The binder covered a mostly helical patch on a GNAT family acetyltransferase from an unclassified Gillisia. Histidines and lysines lined this surface, alongside a leucine, a phenylalanine from a strand and a few polar loop residues.

Target sequence: MSDLHYKRVSEDSELEEILKLQKRNLPEALTSKEMNSQGFVSLKYTFENLKDLNLEEAAIICKSDSGVVAYILAISKGSEISMPSLESLKAKLSKSLYKDKPISAYNYVLIGQVCVDKNYRQQGVFKSCYELYKHTFQNKYEFAVTFISDRNHRSLHAHKKLGFQFIYKYKGNDNEVWNIALLSW

Starting minibinder: DSIFKNFNDEDREFYIHLVEQLYKSGYISEEEYQYLYDRLKTATAKSDLPFLEWLVKFLDKFYG

Computed backbone of the complex, before any changes:
């Protein structure tokens, strides 16, 4: 039986494994049925993006004997990563209220992306990764925030079960309906 | 557990959306969908906690 290890990224080879897992879960790698029931990731991070993010806040990963089987990114409020898609998300946080203030007024950590390998789903990996995420960040940030497509039913369900508060829903320029979900500590 | 302490209209619409998607995807019948929808429309955490807890486990079969 394979042992699972939960840690922060500490080497470039782990970032390469994240890219492999991302590639298998992008819409172009999936059928419509898979996207509807098994989840997908929407943003396409490059190695350079991941390396720059990791220098600022190392991602949470789960490793097995076969490599990285899950990850949760961490993007600080003040991150200067040059990604138009990410800048668009941060701009939306300036326009969305939480407890009568813009989310951008809080010291948040943006999740950015979360993914669990299909062969490791329904084994507590998602929950365990978020437990380490909370432990890692709870004394540094006020809460974590993420964006979840309304079509990503697996992700919606999984985050709701962990106690994420779904605070805002909007239609993006891509005709996609998005949910802003928040995990407070 | 505590995710249902304050089952509000936003939680209600969240779960109605997921149940509707099960029906549209062919995972449940029209009769099953109508039952779940009707239960959700009037559910409260105070009176319907066992149903809401059951629903989370039911959704796990498809989205877990």
């Amino acid at each position: 039986m394979s042992d699972l290890h939960y840690k922060r990224v500490s080497e470039d080879s782990e970032l390469e494994e994240i890219l492999k897992l991302q590639k298998r879960n992008l819409p172009e790698a999936l059928t419509s049925k898979e996207m509807n029931s098994q989840g997908f990731v929407s943003l396409k991070y490059t190695f350079e993006n991941l390396k720059d993010l990791n220098l600022e806040e190392a991602a949470i990963i789960c490793k097995s004997d076969s490599g990285v089987v899950a990850y949760i990114l961490a993007i600080s409020k003040g991150s200067e990563i040059s990604m138009p898609s990410l800048e668009s998300l941060k701009a939306k946080l300036s326009k969305s209220l939480y407890k009568d203030k813009p989310i951008s007024a809080y010291n948040y950590v943006l999740i950015g992306q979360v993914c669990v390998d299909k062969n490791y789903r329904q084994q507590g990996v998602f929950k365990s990764c978020y437990e380490l995420y909370k432990h890692t960040f709870q004394n540094k940030y006020e809460f974590a925030v993420t964006f979840i497509s309304d079509r990503n039913h697996r992700s919606l369900h999984a985050h709701k079960k962990l106690g994420f508060q779904f605070i805002y829903k909007y239609k993006g320029n891509d005709n996609e309906v998005w949910n802003i979900a928040l995990l407070s500590w | 557990d505590s995710i249902f302490k304050n089952f509000n209209d936003e939680d209600r619409e969240f779960y109605i959306h997921l149940v509707e998607q099960l029906y549209k995807s062919g995972y449940i019948s029209e009769e099953e969908y109508q039952y779940l929808y009707d239960r959700l429309k009037t559910a409260t955490a105070k009176s319907d906690l066992p149903f809401l807890e059951w629903l989370v486990k039911f959704l796990d079969k498809f989205y877990g």

Structures and outcomes here were all computed, not measured. Each mutant carried substitutions in the binder and was compared with the reference, the best design so far.

## Mutant 1

In Glu13Ala + Gln21His + Leu40Ile, only Gln21 had a steady target partner, His153. This mutant was predicted to bind more favorably than the starting design and became the reference. His21 lay against the target's Asn36 and His153, and binder His17 also gained packing with His153. A ring may suit this spot, though no substitution was tested alone.

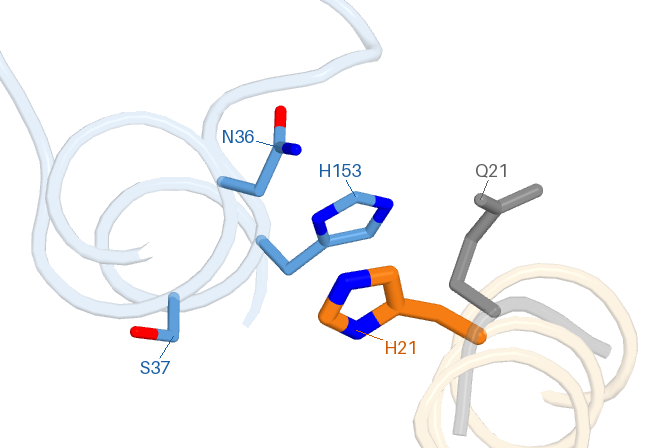
Gln21His near target Asn36, Ser37 and His153, with the old side chain gray, the new one orange and target residues blue. These views use one predicted model apiece and draw its polar contacts as dashes; the discussion ignores those that don't recur across predictions.

## Mutant 2

Tyr15Asp + Val56Gln replaced residues resting on the target's Lys160 and Lys161, respectively. The modelled complex formed far less readily, with no dependable binding geometry. Both positions may need nonpolar surface to cover the lysines' hydrocarbon stems.

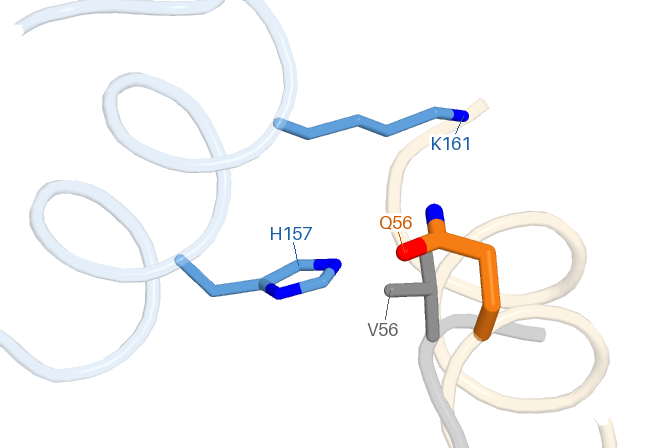
Val56Gln beside target His157 and Lys161.

## Mutant 3

Tyr37Lys changed a second-helix residue with no lasting target contact. It made predicted binding essentially no different and was not kept. The lysine also stayed clear of the target, which probably explains the tolerance.

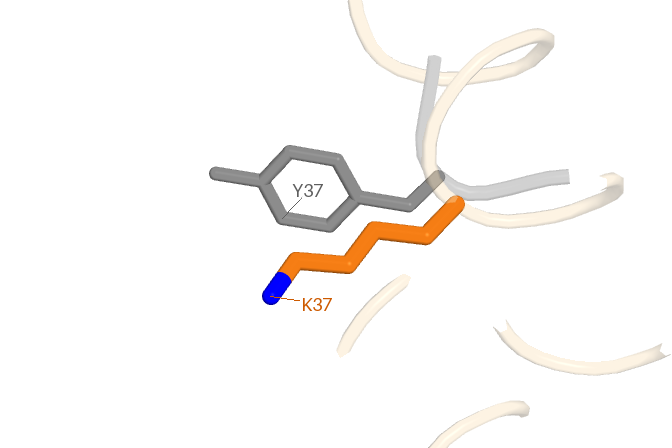
Tyr37Lys, with no target residue close enough to draw.

## Mutant 4

Ser25Asp altered a serine that had hydrogen-bonded to target Asn36 in the starting design but lacked a steady partner in the reference. Simulations predicted that the mutant would bind about as favorably, and it was set aside. Asp25 only grazed Asn36.

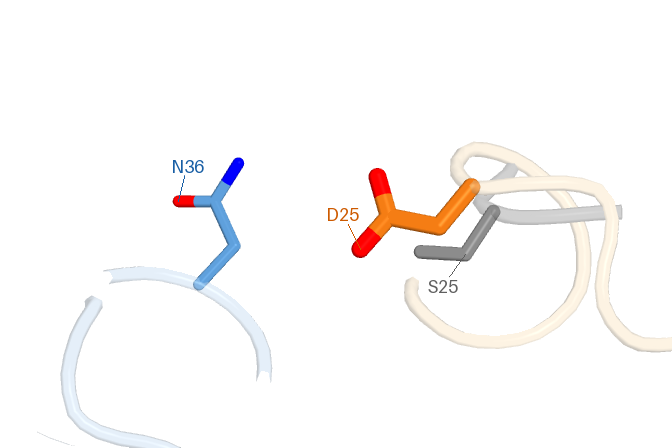
Ser25Asp next to target Asn36.

## Mutant 5

Phe14Tyr added a hydroxyl to a first-helix ring nestled against the target's Leu156, Lys160 and Phe166. The complex was predicted to form much less readily, and the binder could not be placed reliably. This largely nonpolar site may offer the hydroxyl neither room nor a partner.

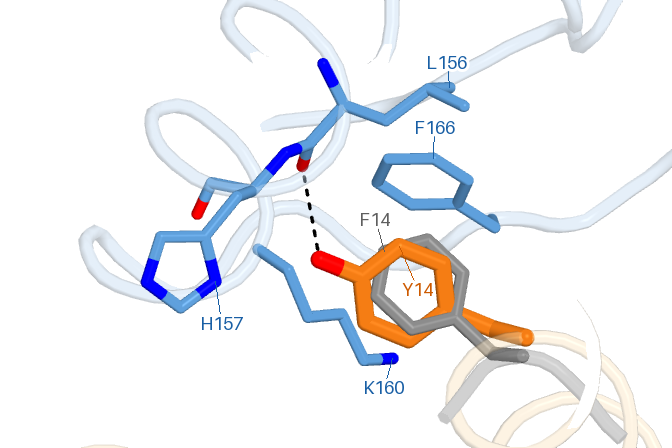
Phe14Tyr among target Leu156, His157, Lys160 and Phe166.

## Mutant 6

Tyr15Gln + Tyr63His replaced one tyrosine on the target's Lys160 and another on its His153, Arg154 and His157. The pair made predicted binding far weaker, leaving the arrangement uncertain. Both replacements offered less nonpolar surface, and either could have been responsible.

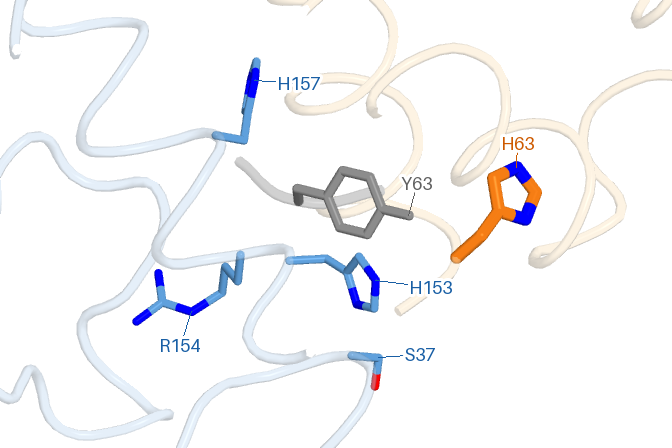
Tyr63His, overlaid on the reference pose, near target Ser37, His153, Arg154 and His157.

## Mutant 7

Ile3Pro + His21Gln + Val56Glu changed both residues packed against target Lys161, Ile3 and Val56, and restored glutamine beside target Asn36 and His153. Computed binding was much less favorable. Pro3 shifted to Lys160, Glu56 touched Lys161 without forming a salt bridge, and Gln21 retained only His153. Binder His17 lost its packing on His153, so that contact may depend on His21.

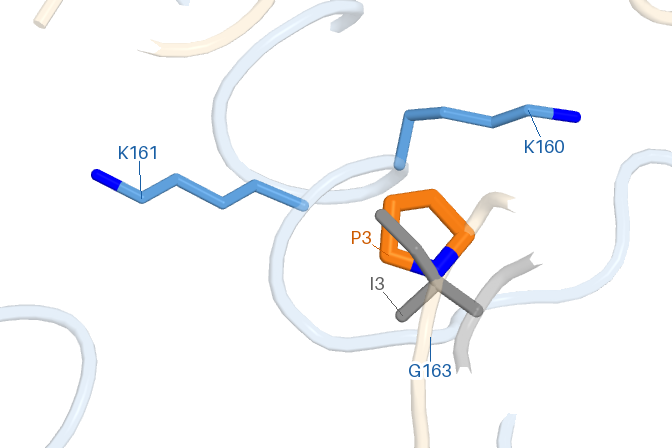
Ile3Pro near target Lys160, Lys161 and Gly163.

## Mutant 8

Ile3Thr + Asp11Glu altered the loop residue on target Lys161 and the salt-bridge partner of target Lys160. The modelled complex formed less readily. Glu11 preserved the bridge while Thr3 lost steady contact, hinting that the smaller, more polar threonine was the cause.

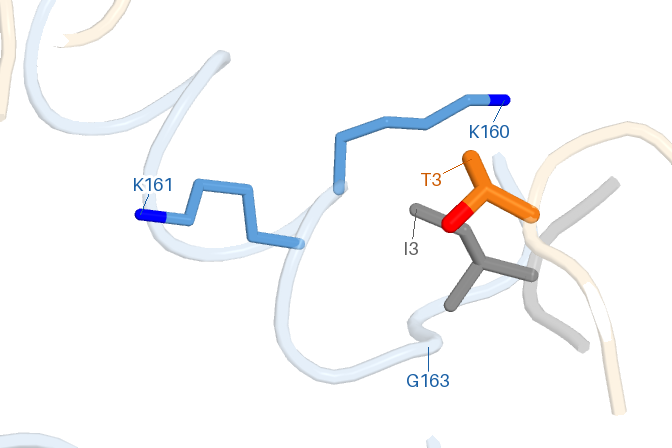
Ile3Thr near target Lys160, Lys161 and Gly163.

## Mutant 9

Leu59Trp + Asp60Ala + Tyr63Trp changed three third-helix residues that all met target His157. Asp60 also formed a salt bridge with target Lys161, and Tyr63 reached His153 and Arg154. Predicted binding became far weaker, and no trustworthy complex emerged. Crowding by the tryptophans, loss of the carboxylate, or both could explain it.

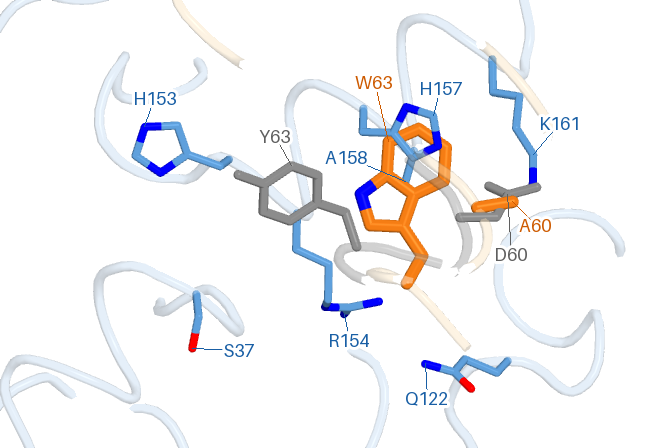
Tyr63Trp and Asp60Ala, overlaid on the reference pose, around target His153, Arg154, His157 and Lys161.

## Mutant 10

His17Asn + His21Pro + Val56Tyr replaced residues touching the target at Asp150 and His153, at Asn36 and His153, and at Lys161, respectively. The mutant was predicted to bind far less favorably. Asn17 kept only a hydrogen bond to the Asp150 backbone, and Pro21 only His153. Tyr56 touched His157 and Lys161, but the binder's Ile3, Tyr15 and Leu59 lost their packing. A helix-distorting proline or a bulky tyrosine may have unseated the binder.

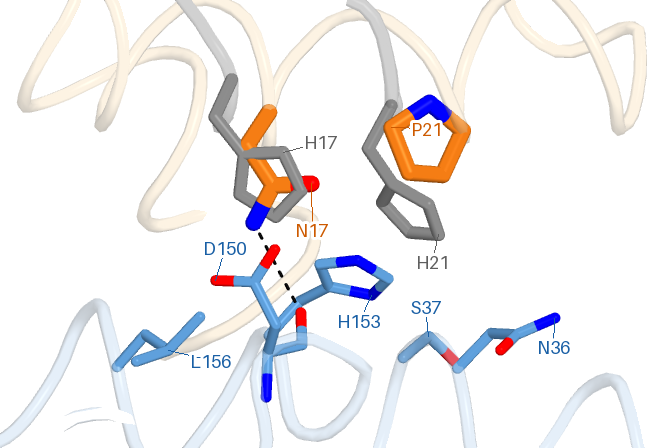
His17Asn and His21Pro near target Asn36, Asp150 and His153.

## Mutant 11

Ile3Phe + Leu59Glu swapped aliphatic side chains lying on the target's Lys161 and His157, respectively. The complex was computed to form far less readily, and its geometry was unresolved. The ring may have been too large, or the charge unwelcome in a packed position.

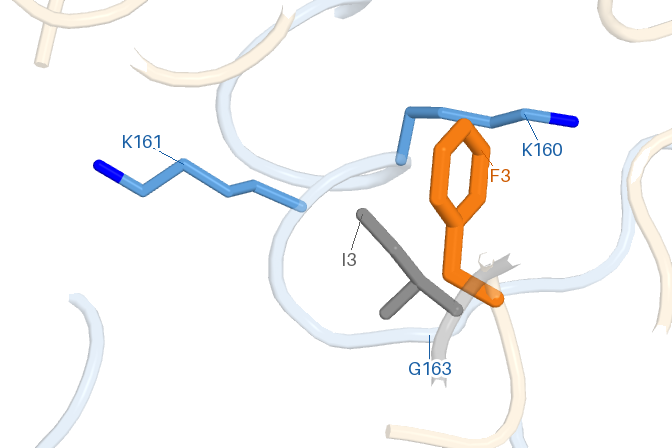
Ile3Phe, overlaid on the reference pose, near target Lys160, Lys161 and Gly163.

## Mutant 12

Lys24Ile changed a first-helix residue without a steady target partner. It made predicted binding stronger, and this mutant became the reference. Ile24 made no lasting contact either, and binder Tyr63 lost its packing on target Arg154, so the contacts did not explain the gain. Removing a positive charge might have helped against this lysine-rich surface.

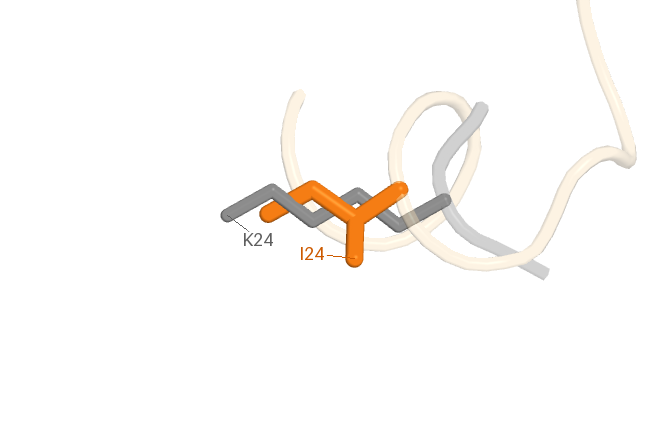
Lys24Ile, with no target residue within drawing range.

## Mutant 13

Ile3Val + Phe14Met + Tyr15Glu reworked the residues covering the target's Leu156, Lys160, Lys161 and Phe166. Modelled binding was far less favorable, with no reliable placement of the binder. Losing two rings probably cost packing, and all three mutants with a polar, nonaromatic residue at position 15 had now fared badly, though each carried other substitutions.

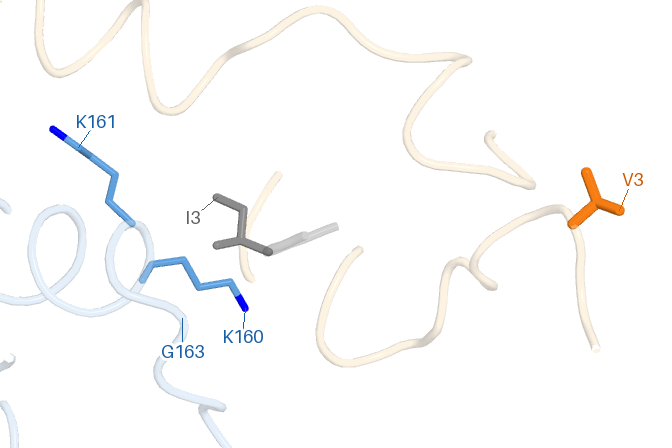
Ile3Val, overlaid on the reference pose, near target Lys160, Lys161 and Gly163.

## Mutant 14

Phe14Val shrank the side chain spanning target Leu156, Lys160 and Phe166. The modelled complex formed less readily. Val14 reached only Phe166, and binder His17 lost a hydrogen bond to target Asp150 and its packing on His153, although the binder's Ile3, Glu10 and Asp11 gained contacts. Valine apparently underfilled the site, yet cost less than tyrosine had.

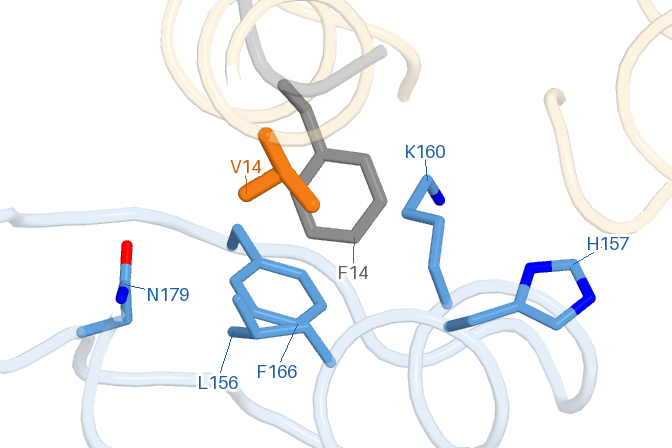
Phe14Val among target Leu156, His157, Lys160 and Phe166.

## Mutant 15

Ser25Asp + Val56Leu changed a serine without steady contact and the valine on target Lys161. The pair made predicted binding stronger and was carried into the reference. Asp25 brushed the target's Asn36, and Leu56 its His157 and Lys161. Nearby, binder Asp60 gained a backbone hydrogen bond to target Gln122, and Tyr63 added packing on Ser37 and Arg154. Ser25Asp alone had been neutral in an earlier reference, so leucine, which favors helices more than valine, was the likelier contributor.

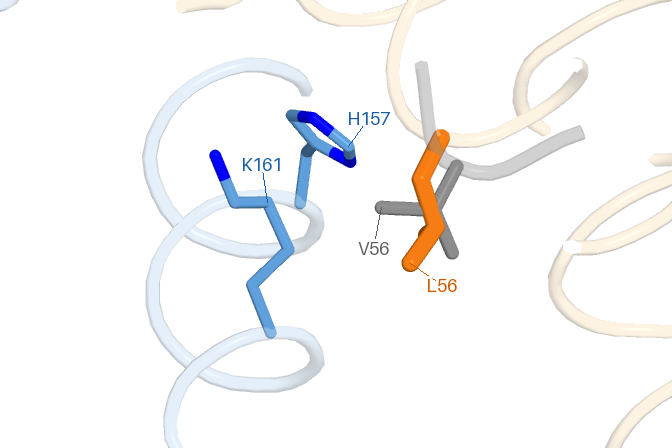
Val56Leu beside target His157 and Lys161.

## Mutant 16

Leu59Gln + Phe62Leu + Tyr63Phe altered the leucine on target His157, a ring skimming target Ser37, and the tyrosine against the target's Ser37, His153, Arg154 and His157. In simulations, the mutant was predicted to bind much less favorably and had no well-defined pose. A polar residue at 59, a smaller one at 62 or the missing hydroxyl at 63 could each have contributed.

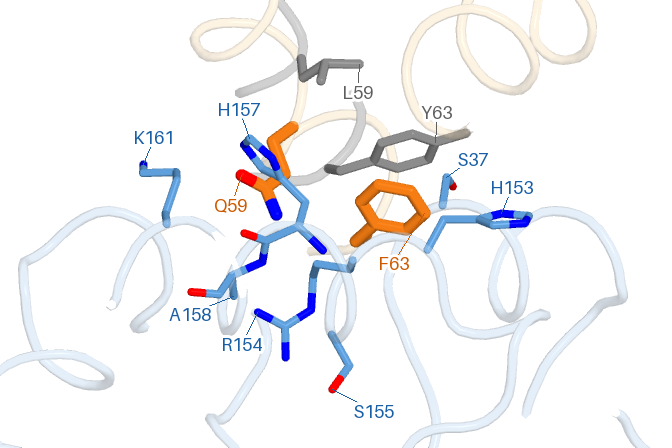
Tyr63Phe and Leu59Gln, overlaid on the reference pose, near target Ser37, His153, Arg154 and His157.

## Mutant 17

Asp60Ser removed a carboxylate that hydrogen-bonded to target His157 and formed a salt bridge with Lys161. The complex was predicted to form far less readily. Ser60 hydrogen-bonded to both and kept the backbone bond to target Gln122, but the salt bridge was gone. The charge itself appeared to matter, consistent with the earlier mutant carrying Asp60Ala.

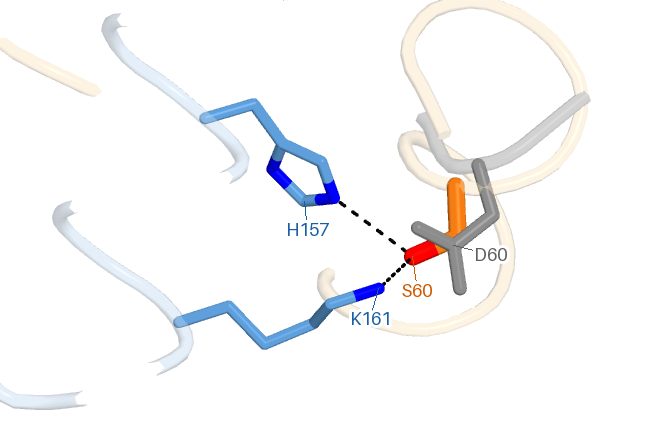
Asp60Ser beside target His157 and Lys161.

## Mutant 18

Phe14Tyr + Asp25Glu + Gly64Lys changed the ring on target Leu156, Lys160 and Phe166, the aspartate near target Asn36, and the terminal glycine skirting target Arg121, Gln122, Arg154 and His157. Predicted binding became far weaker, with no credible docked arrangement. Phe14Tyr had done as much alone, and a lysine near two arginines may have added repulsion.

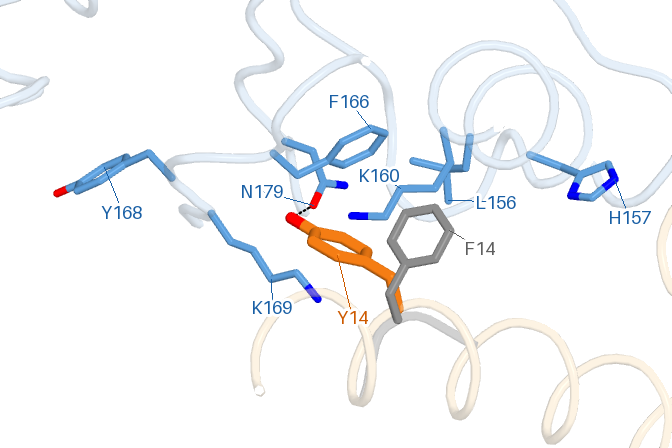
Phe14Tyr among target Leu156, His157, Lys160 and Phe166.

## What the target favors

The best design was mutant 15, carrying Glu13Ala + Gln21His + Lys24Ile + Ser25Asp + Leu40Ile + Val56Leu. It was predicted to bind far better than the starting design, with a confidently modelled interface.

Final sequence: DSIFKNFNDEDRAFYIHLVEHLYIDGYISEEEYQYLYDRIKTATAKSDLPFLEWLLKFLDKFYG

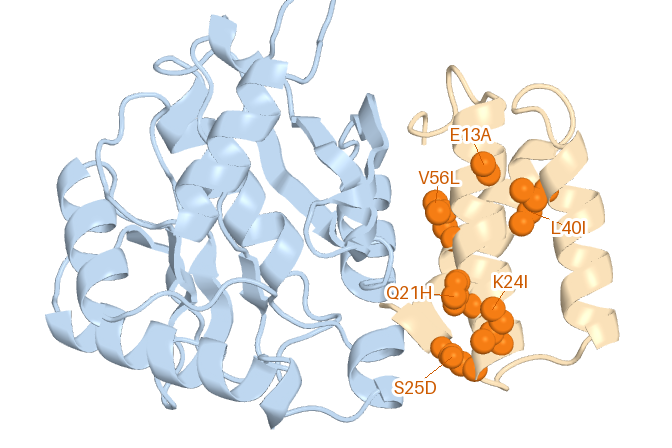
The final complex, with the target pale blue, the binder pale orange and side chains that differ from the start as orange spheres.

The predictions most clearly favor two binder residues: phenylalanine at 14, against the target's Leu156, Lys160 and Phe166, and aspartate at 60, against its His157 and Lys161. At 14, both adding a hydroxyl and shrinking to valine were penalized, and at 60 neutral hydrogen bonds did not replace the charge.

With less certainty, since these positions changed only in combination, they favor aliphatic side chains at binder positions 3, 56 and 59 around target His157 and Lys161, tyrosine at 15 over Lys160, and histidines at 17 and 21 with tyrosine at 63 around Asp150 and His153. The binder's Asp11 salt bridge and its untested Leu18, on target His153, Leu156 and His157, completed the core of the interface. Off the contact surface, isoleucine was preferred to lysine at 24.

The predictions argue against proline in the first helix, bulkier rings in the third, and trading packed nonpolar residues for polar ones, even acids facing the target's lysines.